Client: A leucine flanked by a tyrosine and a proline marks the loop-rich site on my target, a sortase family protein from an unclassified Parcubacteria group organism.

The target sequence is: MAASALAPIVSELPTKIEIPDISLAAVIVNPTTTDIPSLDEKLLKGVVRYPTSAKLGEDGNVVLFGHSSYLPVVKNQAYKTFNGIQKLAMGDVVTVYSSATAYTYRVRSVVEEKADDNTAIPLSVAGKVLTLVTCNSFGQKTDRFVVVADFVESHSVST

My 65-residue starting minibinder is: NNMSREEIIKEMMEAVGDHDLEEAEEVLKKAEGNPELWKQLAEVVKALKEKEYYRAEKLILEVKQ

A model of the two together, with the target as the first chain:
């Protein structure tokens, strides 16, 4: 029996994230290298998926980074991409889109990590997990917010 | 050209928010006529030079109007 030939490959690049509860919507870029200057440059284009993290539909951790700022006035909106993720609470909905599919997650935890306590974000985790991280430079240890969310369901985007 | 204290602080806050060290250094020069303000903003510029963006934000938010 060639069951593998009938199983869909559920491995899609994310292209967009929406979190209505905090009025957050952003495009996602998917760089293919972990070169720090290149990753920092991509943060100015939108939310960055860490290159070795899981894709949508895969078991593992989809890891997304975005800028945030405490300032009331920020001209370049690229520095506010993940503003407000620290306000999320357990059970809040996060939707991540591919070109064809909406993936719904529910927040499990929101944590502020101090610069001295920054730990590696796990890439190999049980189940389908989404992690959002505020990041103003990949090359710097700074305070950051880390949101972990669990996959709930997906459905085709159609109008 | 004498900008008010509040105008200088607003410009520095904008430079910090855009991670713009060159602009922040130009704004610092505008504070040279106000030694107390200049010293406060010099610490903001130092934080930006060190790429300590959240610390720069905290410092500029603490500067009095």
């Amino acid at each position: 029996m060639a069951a593998s030939a009938l199983a869909p490959i559920v491995s899609e690049l994310p292209t967009k994230i929406e979190i209505p509860d905090i009025s957050l919507a952003a495009v996602i870029v998917n760089p293919t290298t972990t070169d720090i200057p290149s990753l920092d440059e991509k943060l100015l284009k939108g939310v960055v998926r860490y290159p070795t993290s899981a894709k949508l539909g895969e078991d593992g951790n989809v890891v997304l980074f975005g800028h945030s700022s405490y300032l009331p006035v920020v001209k370049n909106q690229a520095y506010k991409t993940f503003n407000g993720i620290q306000k999320l609470a357990m059970g809040d909905v996060v939707t991540v889109y591919s070109s064809a599919t909406a993936y719904t997650y529910r927040v499990r935890s929101v944590v502020e990590e101090k610069a001295d306590d920054n730990t590696a974000i796990p890439l190999s985790v049980a189940g389908k997990v989404l992690t959002l991280v505020t990041c103003n430079s990949f090359g710097q240890k700074t305070d950051r917010f880390v949101v972990v969310a669990d996959f709930v369901e997906s459905h085709s985007v159609s109008t | 050209n004498n900008m008010s204290r509040e105008e200088i602080i607003k410009e520095m806050m904008e430079a910090v928010g855009d991670h713009d060290l060159e602009e922040a250094e130009e704004v610092l020069k505008k504070a040279e006529g106000n030694p107390e303000l200049w010293k406060q903003l010099a610490e903001v510029v130092k934080a930006l030079k060190e790429k300590e963006y959240y610390r720069a934000e905290k410092l500029i938010l603490e500067v009095k109007q």

How do they meet?

Consultant: None of these binders has been made or assayed, so every structure and outcome is a prediction. That leucine, the target's Leu71, touches Met13 and Val16 of the binder's first helix and Glu57 and Leu61 of its fourth. Binder Asp18 pairs with target Lys75, and binder Tyr54 lies by target Ser68, Tyr70 and Asp143. Each candidate is compared with the parent sequence, the best binder so far.

Client: What does glutamate in place of Asp18 do to binding?

Consultant: It is predicted to enhance it, and this becomes the parent sequence. Aspartate forms a salt bridge with target Lys75 and a hydrogen bond to the Asn76 backbone. Glutamate gives up the bridge but rests against Lys75 and bonds to the backbone of both residues. Its extra carbon probably helps it reach that loop.

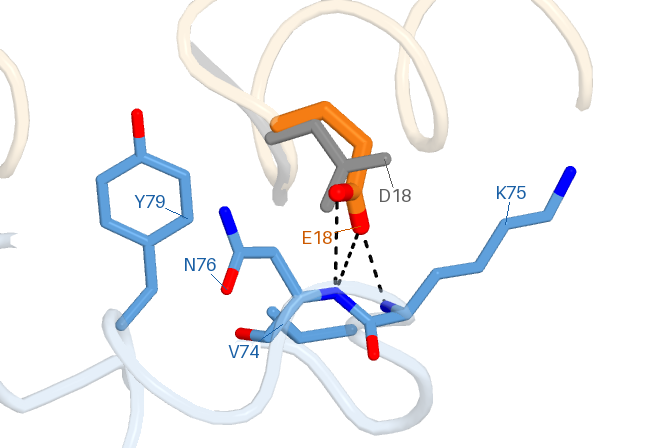
Glutamate in place of Asp18 near Lys75 and Asn76, with the old side chain gray, the new one orange and target residues blue. Dashes in these pictures mark polar contacts in a single prediction; only those that persist from model to model count as bonds in the text.

Client: Is binding preserved with tryptophan in place of Tyr54?

Consultant: Yes, essentially preserved in the prediction, so the parent stays. Tryptophan swaps a hydrogen bond to target Ser68 for one to that residue's backbone and extends to Thr134, Arg144 and Phe145. Binder Tyr53 loses touch with target Ser137, and the wider footprint brings no clear gain.

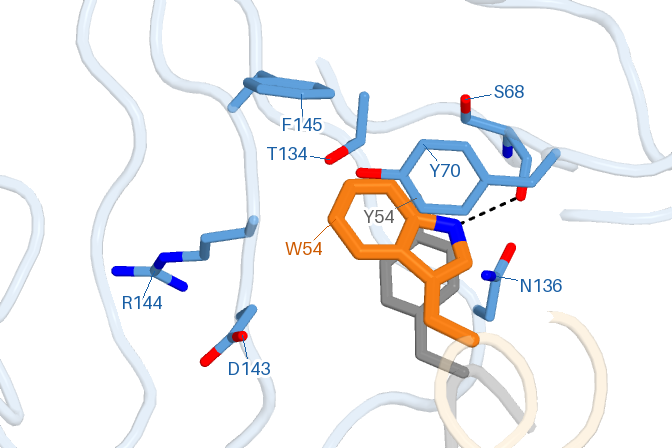
Tryptophan in place of Tyr54, with target Ser68, Tyr70, Thr134, Arg144 and Phe145.

Client: How does phenylalanine in place of Tyr54 change affinity?

Consultant: It probably leaves it unchanged, and is not adopted. The ring still meets target Ser68, Tyr70 and Asp143, and adds Asn136. The hydrogen bond to Ser68 goes with the hydroxyl, so it seems dispensable.

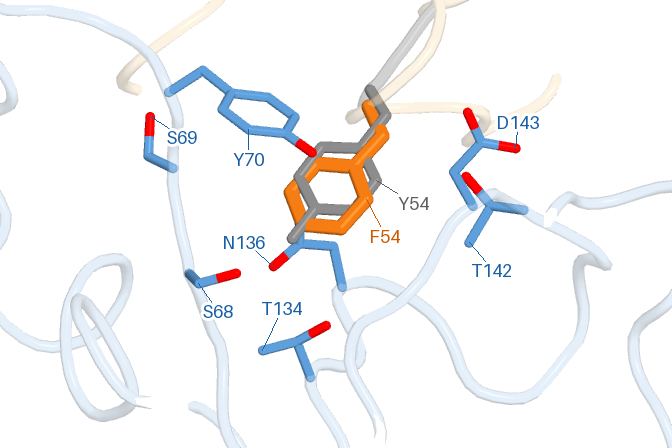
Phenylalanine in place of Tyr54, with target Ser68, Tyr70, Asn136 and Asp143.

Client: What would you anticipate from tryptophan in place of Gly17 plus leucine in place of Glu57?

Consultant: A steep predicted decline, with no reliable bound arrangement. Gly17 grazes target Leu71, Val74 and Tyr79, where a large ring may not fit, while Glu57 hydrogen-bonds to Ser69 and the Tyr70 backbone. Either substitution could be responsible.

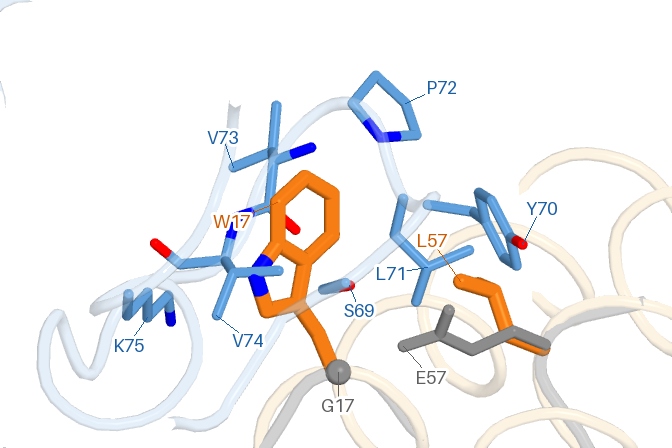
Tryptophan in place of Gly17 and leucine in place of Glu57, laid onto the parent's pose by target Ser69 through Lys75.

Client: What is the expected outcome of arginine in place of Glu18?

Consultant: Binding is likely impaired. Arginine makes no lasting contact, so the backbone bonds to target Lys75 and Asn76 disappear. The binder shifts, gaining contacts at target Thr142 and Asp143 but losing Tyr79. Arginine donates hydrogen bonds where glutamate accepts them, which may explain the mismatch.

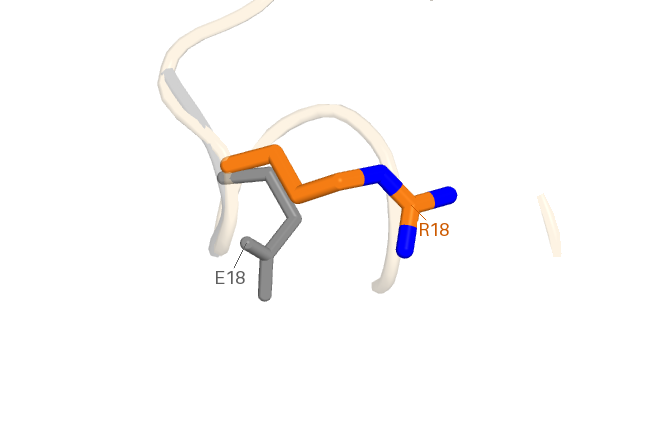
Arginine in place of Glu18, with the old binder laid onto the new pose and no target residue near enough to draw.

Client: What do leucine in place of Glu18 and threonine in place of Glu50 do together?

Consultant: They are predicted to impair binding severely. Leucine only brushes target Lys75, threonine loses a faint contact with Gln140, and the binder moves. I suspect the missing hydrogen bonds at 18, but the pair does not separate the effects.

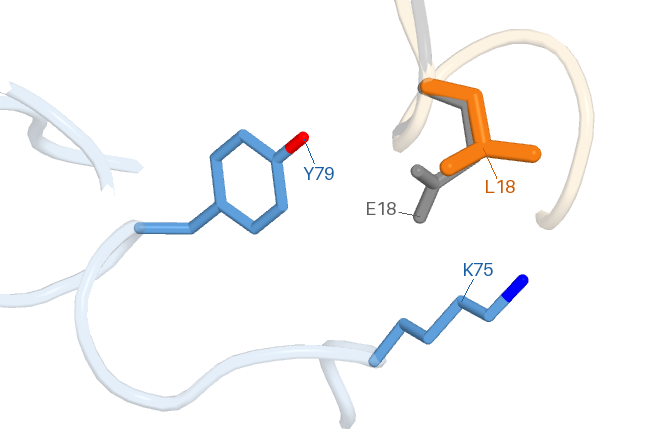
Leucine in place of Glu18 near target Lys75 and Tyr79, with the old binder laid onto the new pose.

Client: Is binding preserved with only leucine in place of Glu57?

Consultant: No, predicted binding drops sharply and no credible complex emerges. Leucine might suit neighbouring target Leu71, but it cannot replace the hydrogen bonds to Ser69 and the Tyr70 backbone. This substitution suffices for the kind of loss seen earlier, leaving tryptophan at 17 unjudged.

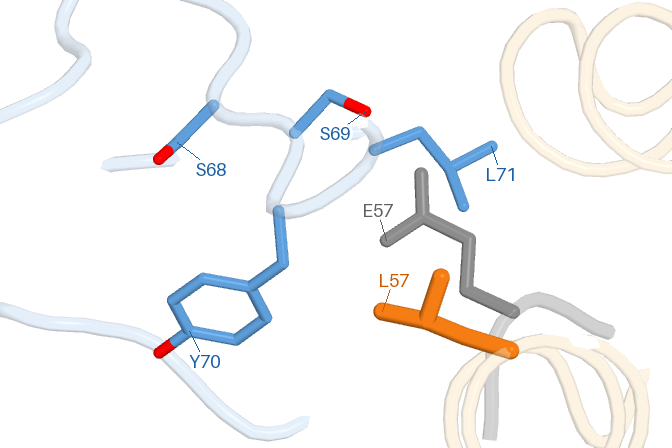
Leucine in place of Glu57, with target Ser69, Tyr70 and Leu71.

Client: How does affinity change with isoleucine in place of Glu14 and phenylalanine in place of Leu61?

Consultant: It probably falls a long way, and the binder's placement becomes uncertain. Glu14 only skims target Lys75, whereas Leu61 nestles against Leu71. A rigid ring might crowd that spot, though either substitution could be to blame.

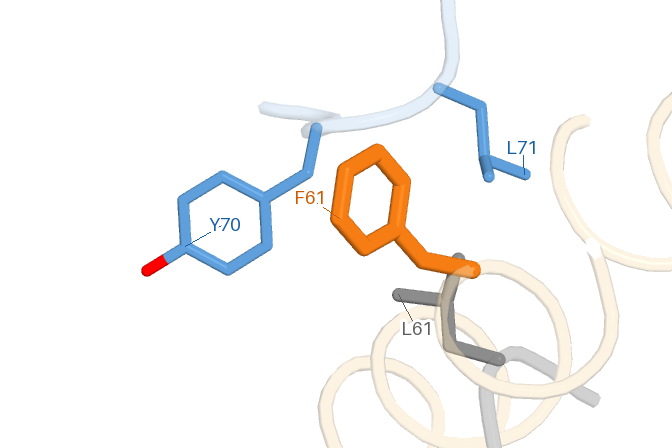
Phenylalanine in place of Leu61, with target Tyr70 and Leu71.

Client: What would you anticipate from arginine in place of both Glu50 and Lys58?

Consultant: Essentially no predicted change, so the parent stays. Position 50 remains at the fringe of target Gln140. Arginine at 58 drops the lysine's salt bridge with target Asp143, which suggests that bridge contributes little.

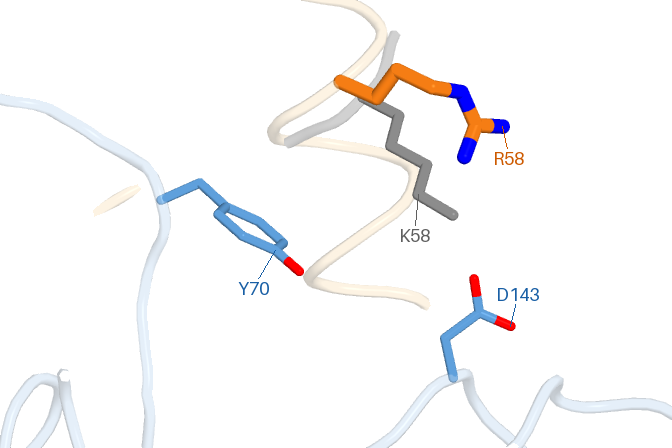
Arginine in place of Lys58, with target Tyr70 and Asp143.

Client: What is the expected outcome of lysine in place of Leu61?

Consultant: Binding is likely much impaired, with no dependable docking. The parent has leucine against leucine here, and putting a charge beside target Leu71 probably spoils that hydrophobic contact.

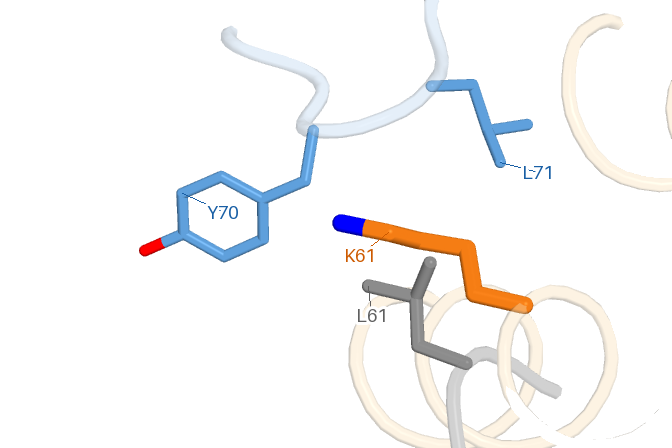
Lysine in place of Leu61, with target Tyr70 and Leu71.

Client: What does glutamine in place of Glu52 do?

Consultant: It enhances predicted binding and joins Glu18 in the parent sequence. In this binder loop, glutamate grazes target Gln140, while glutamine also grazes Lys141 and Thr142. A neutral amide may sit more comfortably there, but such light contacts do not really explain the gain.

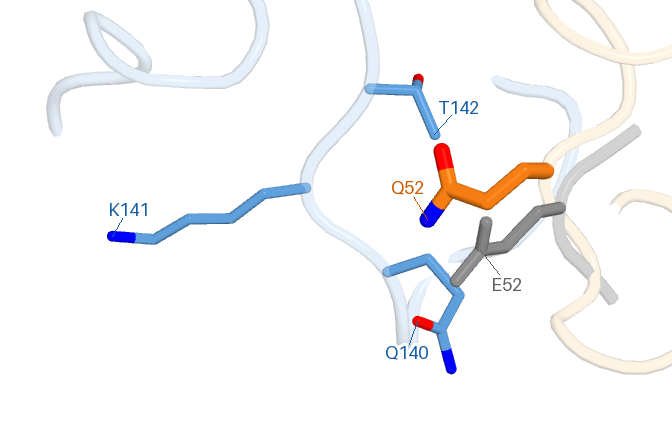
Glutamine in place of Glu52, with target Gln140, Lys141 and Thr142.

Client: Is binding preserved with alanine in place of Lys64?

Consultant: Yes, the model has it essentially preserved, and the parent stays. Neither side chain engages the target from this end of the fourth helix.

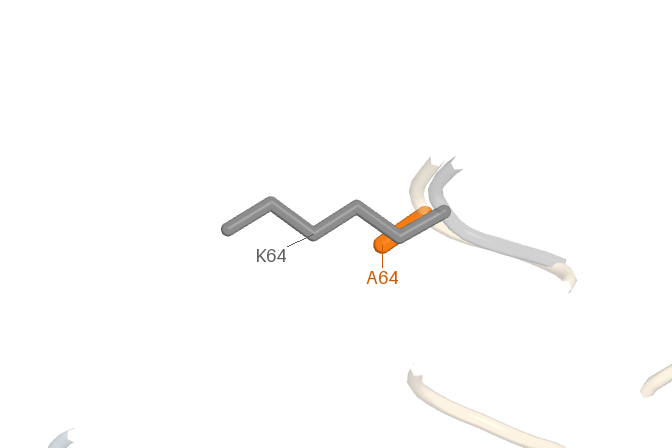
Alanine in place of Lys64, with no target residue near enough to draw.

Client: How does arginine in place of Glu18 change affinity now that Gln52 is present?

Consultant: It probably lowers it greatly. The backbone bonds are lost again, and this time arginine sits close to target Lys75, where like charges should repel. New binder contacts with target Thr134 and Tyr70 do not compensate.

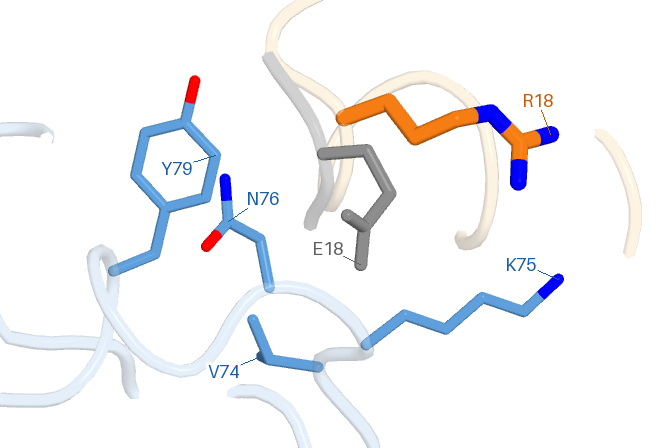
Arginine in place of Glu18, with target Lys75, Asn76 and Tyr79.

Client: What would you anticipate from tryptophan in place of Glu18 with isoleucine in place of His19?

Consultant: A large predicted decline, without a trustworthy bound structure. The pair removes both the carboxylate that holds the target's Lys75 loop and the histidine ring lying against Tyr79. That fits the other losses at 18, but isoleucine's share is unknown.

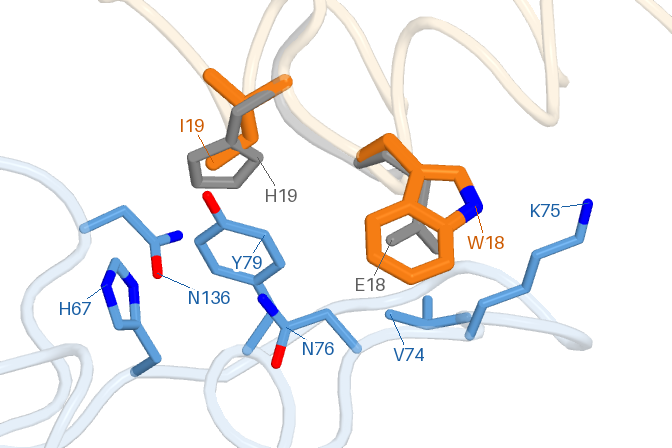
Tryptophan in place of Glu18 and isoleucine in place of His19, laid onto the parent's pose near target Lys75, Asn76 and Tyr79.

Client: What is the expected outcome of lysine in place of Tyr54?

Consultant: Binding is likely comparable, and the parent stays. Lysine loses the ring's contact with target Asp143, but hydrogen-bonds to Ser68, backbone included, and still lies along Tyr70. Its long carbon chain apparently stands in for the ring.

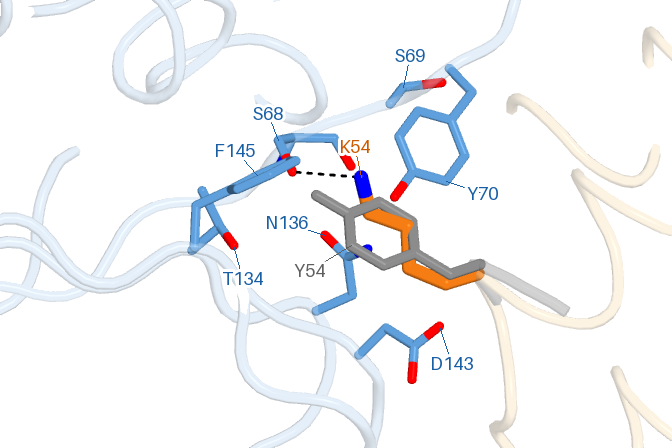
Lysine in place of Tyr54, with target Ser68, Tyr70 and Asp143.

Client: What do isoleucine in place of Tyr53 and tryptophan in place of Tyr54 do together?

Consultant: They are predicted to enhance binding, and both enter the parent sequence. Isoleucine keeps the contact with target Asn136, while tryptophan again bonds to the Ser68 backbone and reaches Thr134, Arg144 and Phe145. Binder Glu18 gains a backbone hydrogen bond with target Tyr79, though binder Val16 leaves Leu71. Tryptophan alone made no difference on an earlier parent, so a smaller neighbour may help it settle, but isoleucine has no separate test.

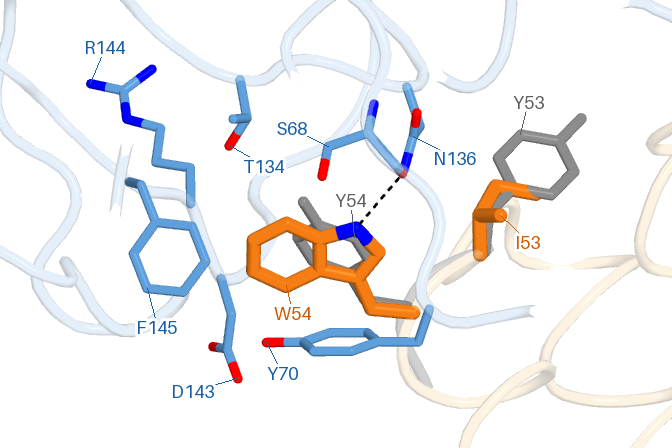
Isoleucine in place of Tyr53 and tryptophan in place of Tyr54, with target Ser68, Thr134, Asn136, Arg144 and Phe145.

Client: Is binding preserved with threonine in place of Glu50 and phenylalanine in place of Trp54?

Consultant: No, predicted binding is reduced. Position 50 still only brushes target Gln140, but phenylalanine gives up the Ser68 backbone bond and the reach to Thr134, Arg144 and Phe145. The smaller ring is the likelier cause, though threonine cannot be excluded.

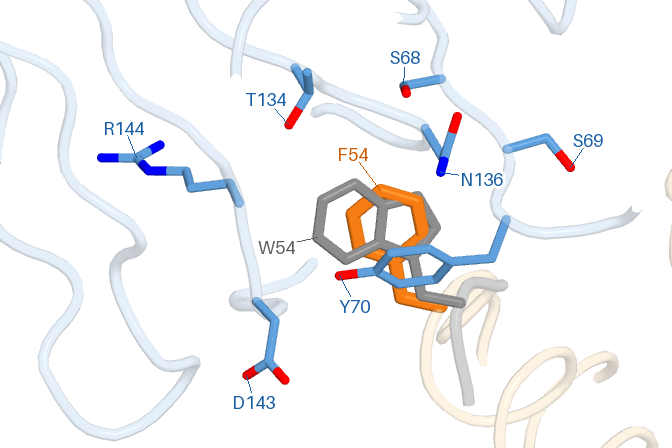
Phenylalanine in place of Trp54, with target Ser68, Tyr70, Thr134 and Arg144.

Client: How does aspartate in place of Trp54 change affinity?

Consultant: It probably lowers it. Aspartate hydrogen-bonds to target Asn136 and Thr142 but abandons the whole surface tryptophan covers, and binder Lys58 ends up near the like charge of target Lys114. A short acid seems unable to fill this space, and nearby target Asp143 may repel it.

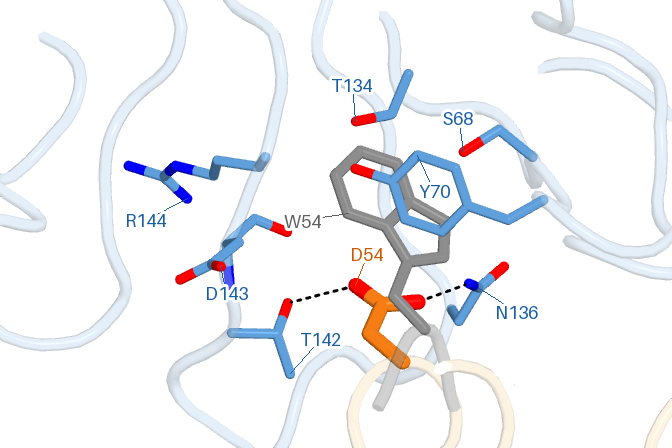
Aspartate in place of Trp54, with target Tyr70, Asn136, Thr142 and Asp143.

Client: Which design comes out best overall?

Consultant: The one carrying Glu18, Gln52, Ile53 and Trp54. It is predicted to bind far better than the start, with a confidently modelled interface in which Gln52 now hydrogen-bonds to the target's Lys141 backbone.

Its sequence is: NNMSREEIIKEMMEAVGEHDLEEAEEVLKKAEGNPELWKQLAEVVKALKEKQIWRAEKLILEVKQ

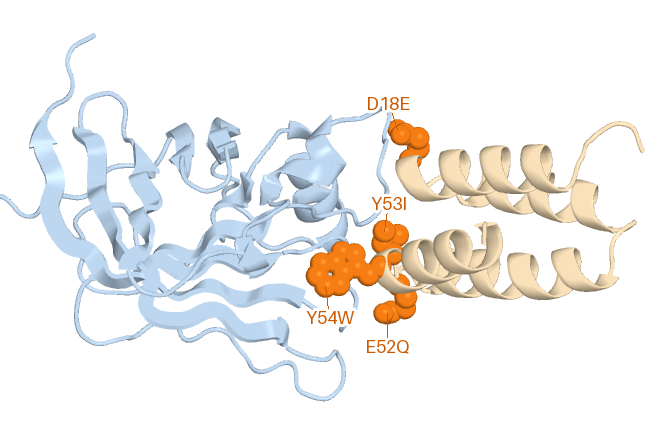
The whole final complex, with the target pale blue, the binder pale orange and side chains that differ from the start as orange spheres.

Client: So what does this target want from a binder?

Consultant: The predictions favor three anchors: glutamate at 18 for the backbone of target Lys75 and Asn76, glutamate at 57 for Ser69 and the Tyr70 backbone, and leucine at 61 against Leu71. Binder Met13 and His19 add contacts with target Leu71 and Tyr79, though neither is tested alone.

Position 54 tolerates aromatic rings or lysine, and does best as tryptophan paired with isoleucine at 53. Neutral glutamine is preferred to glutamate at 52, while 58 and 64 appear forgiving. The predictions argue against a positive charge at 18 or 61, a short acid at 54, and trading either anchoring glutamate for a hydrophobic side chain.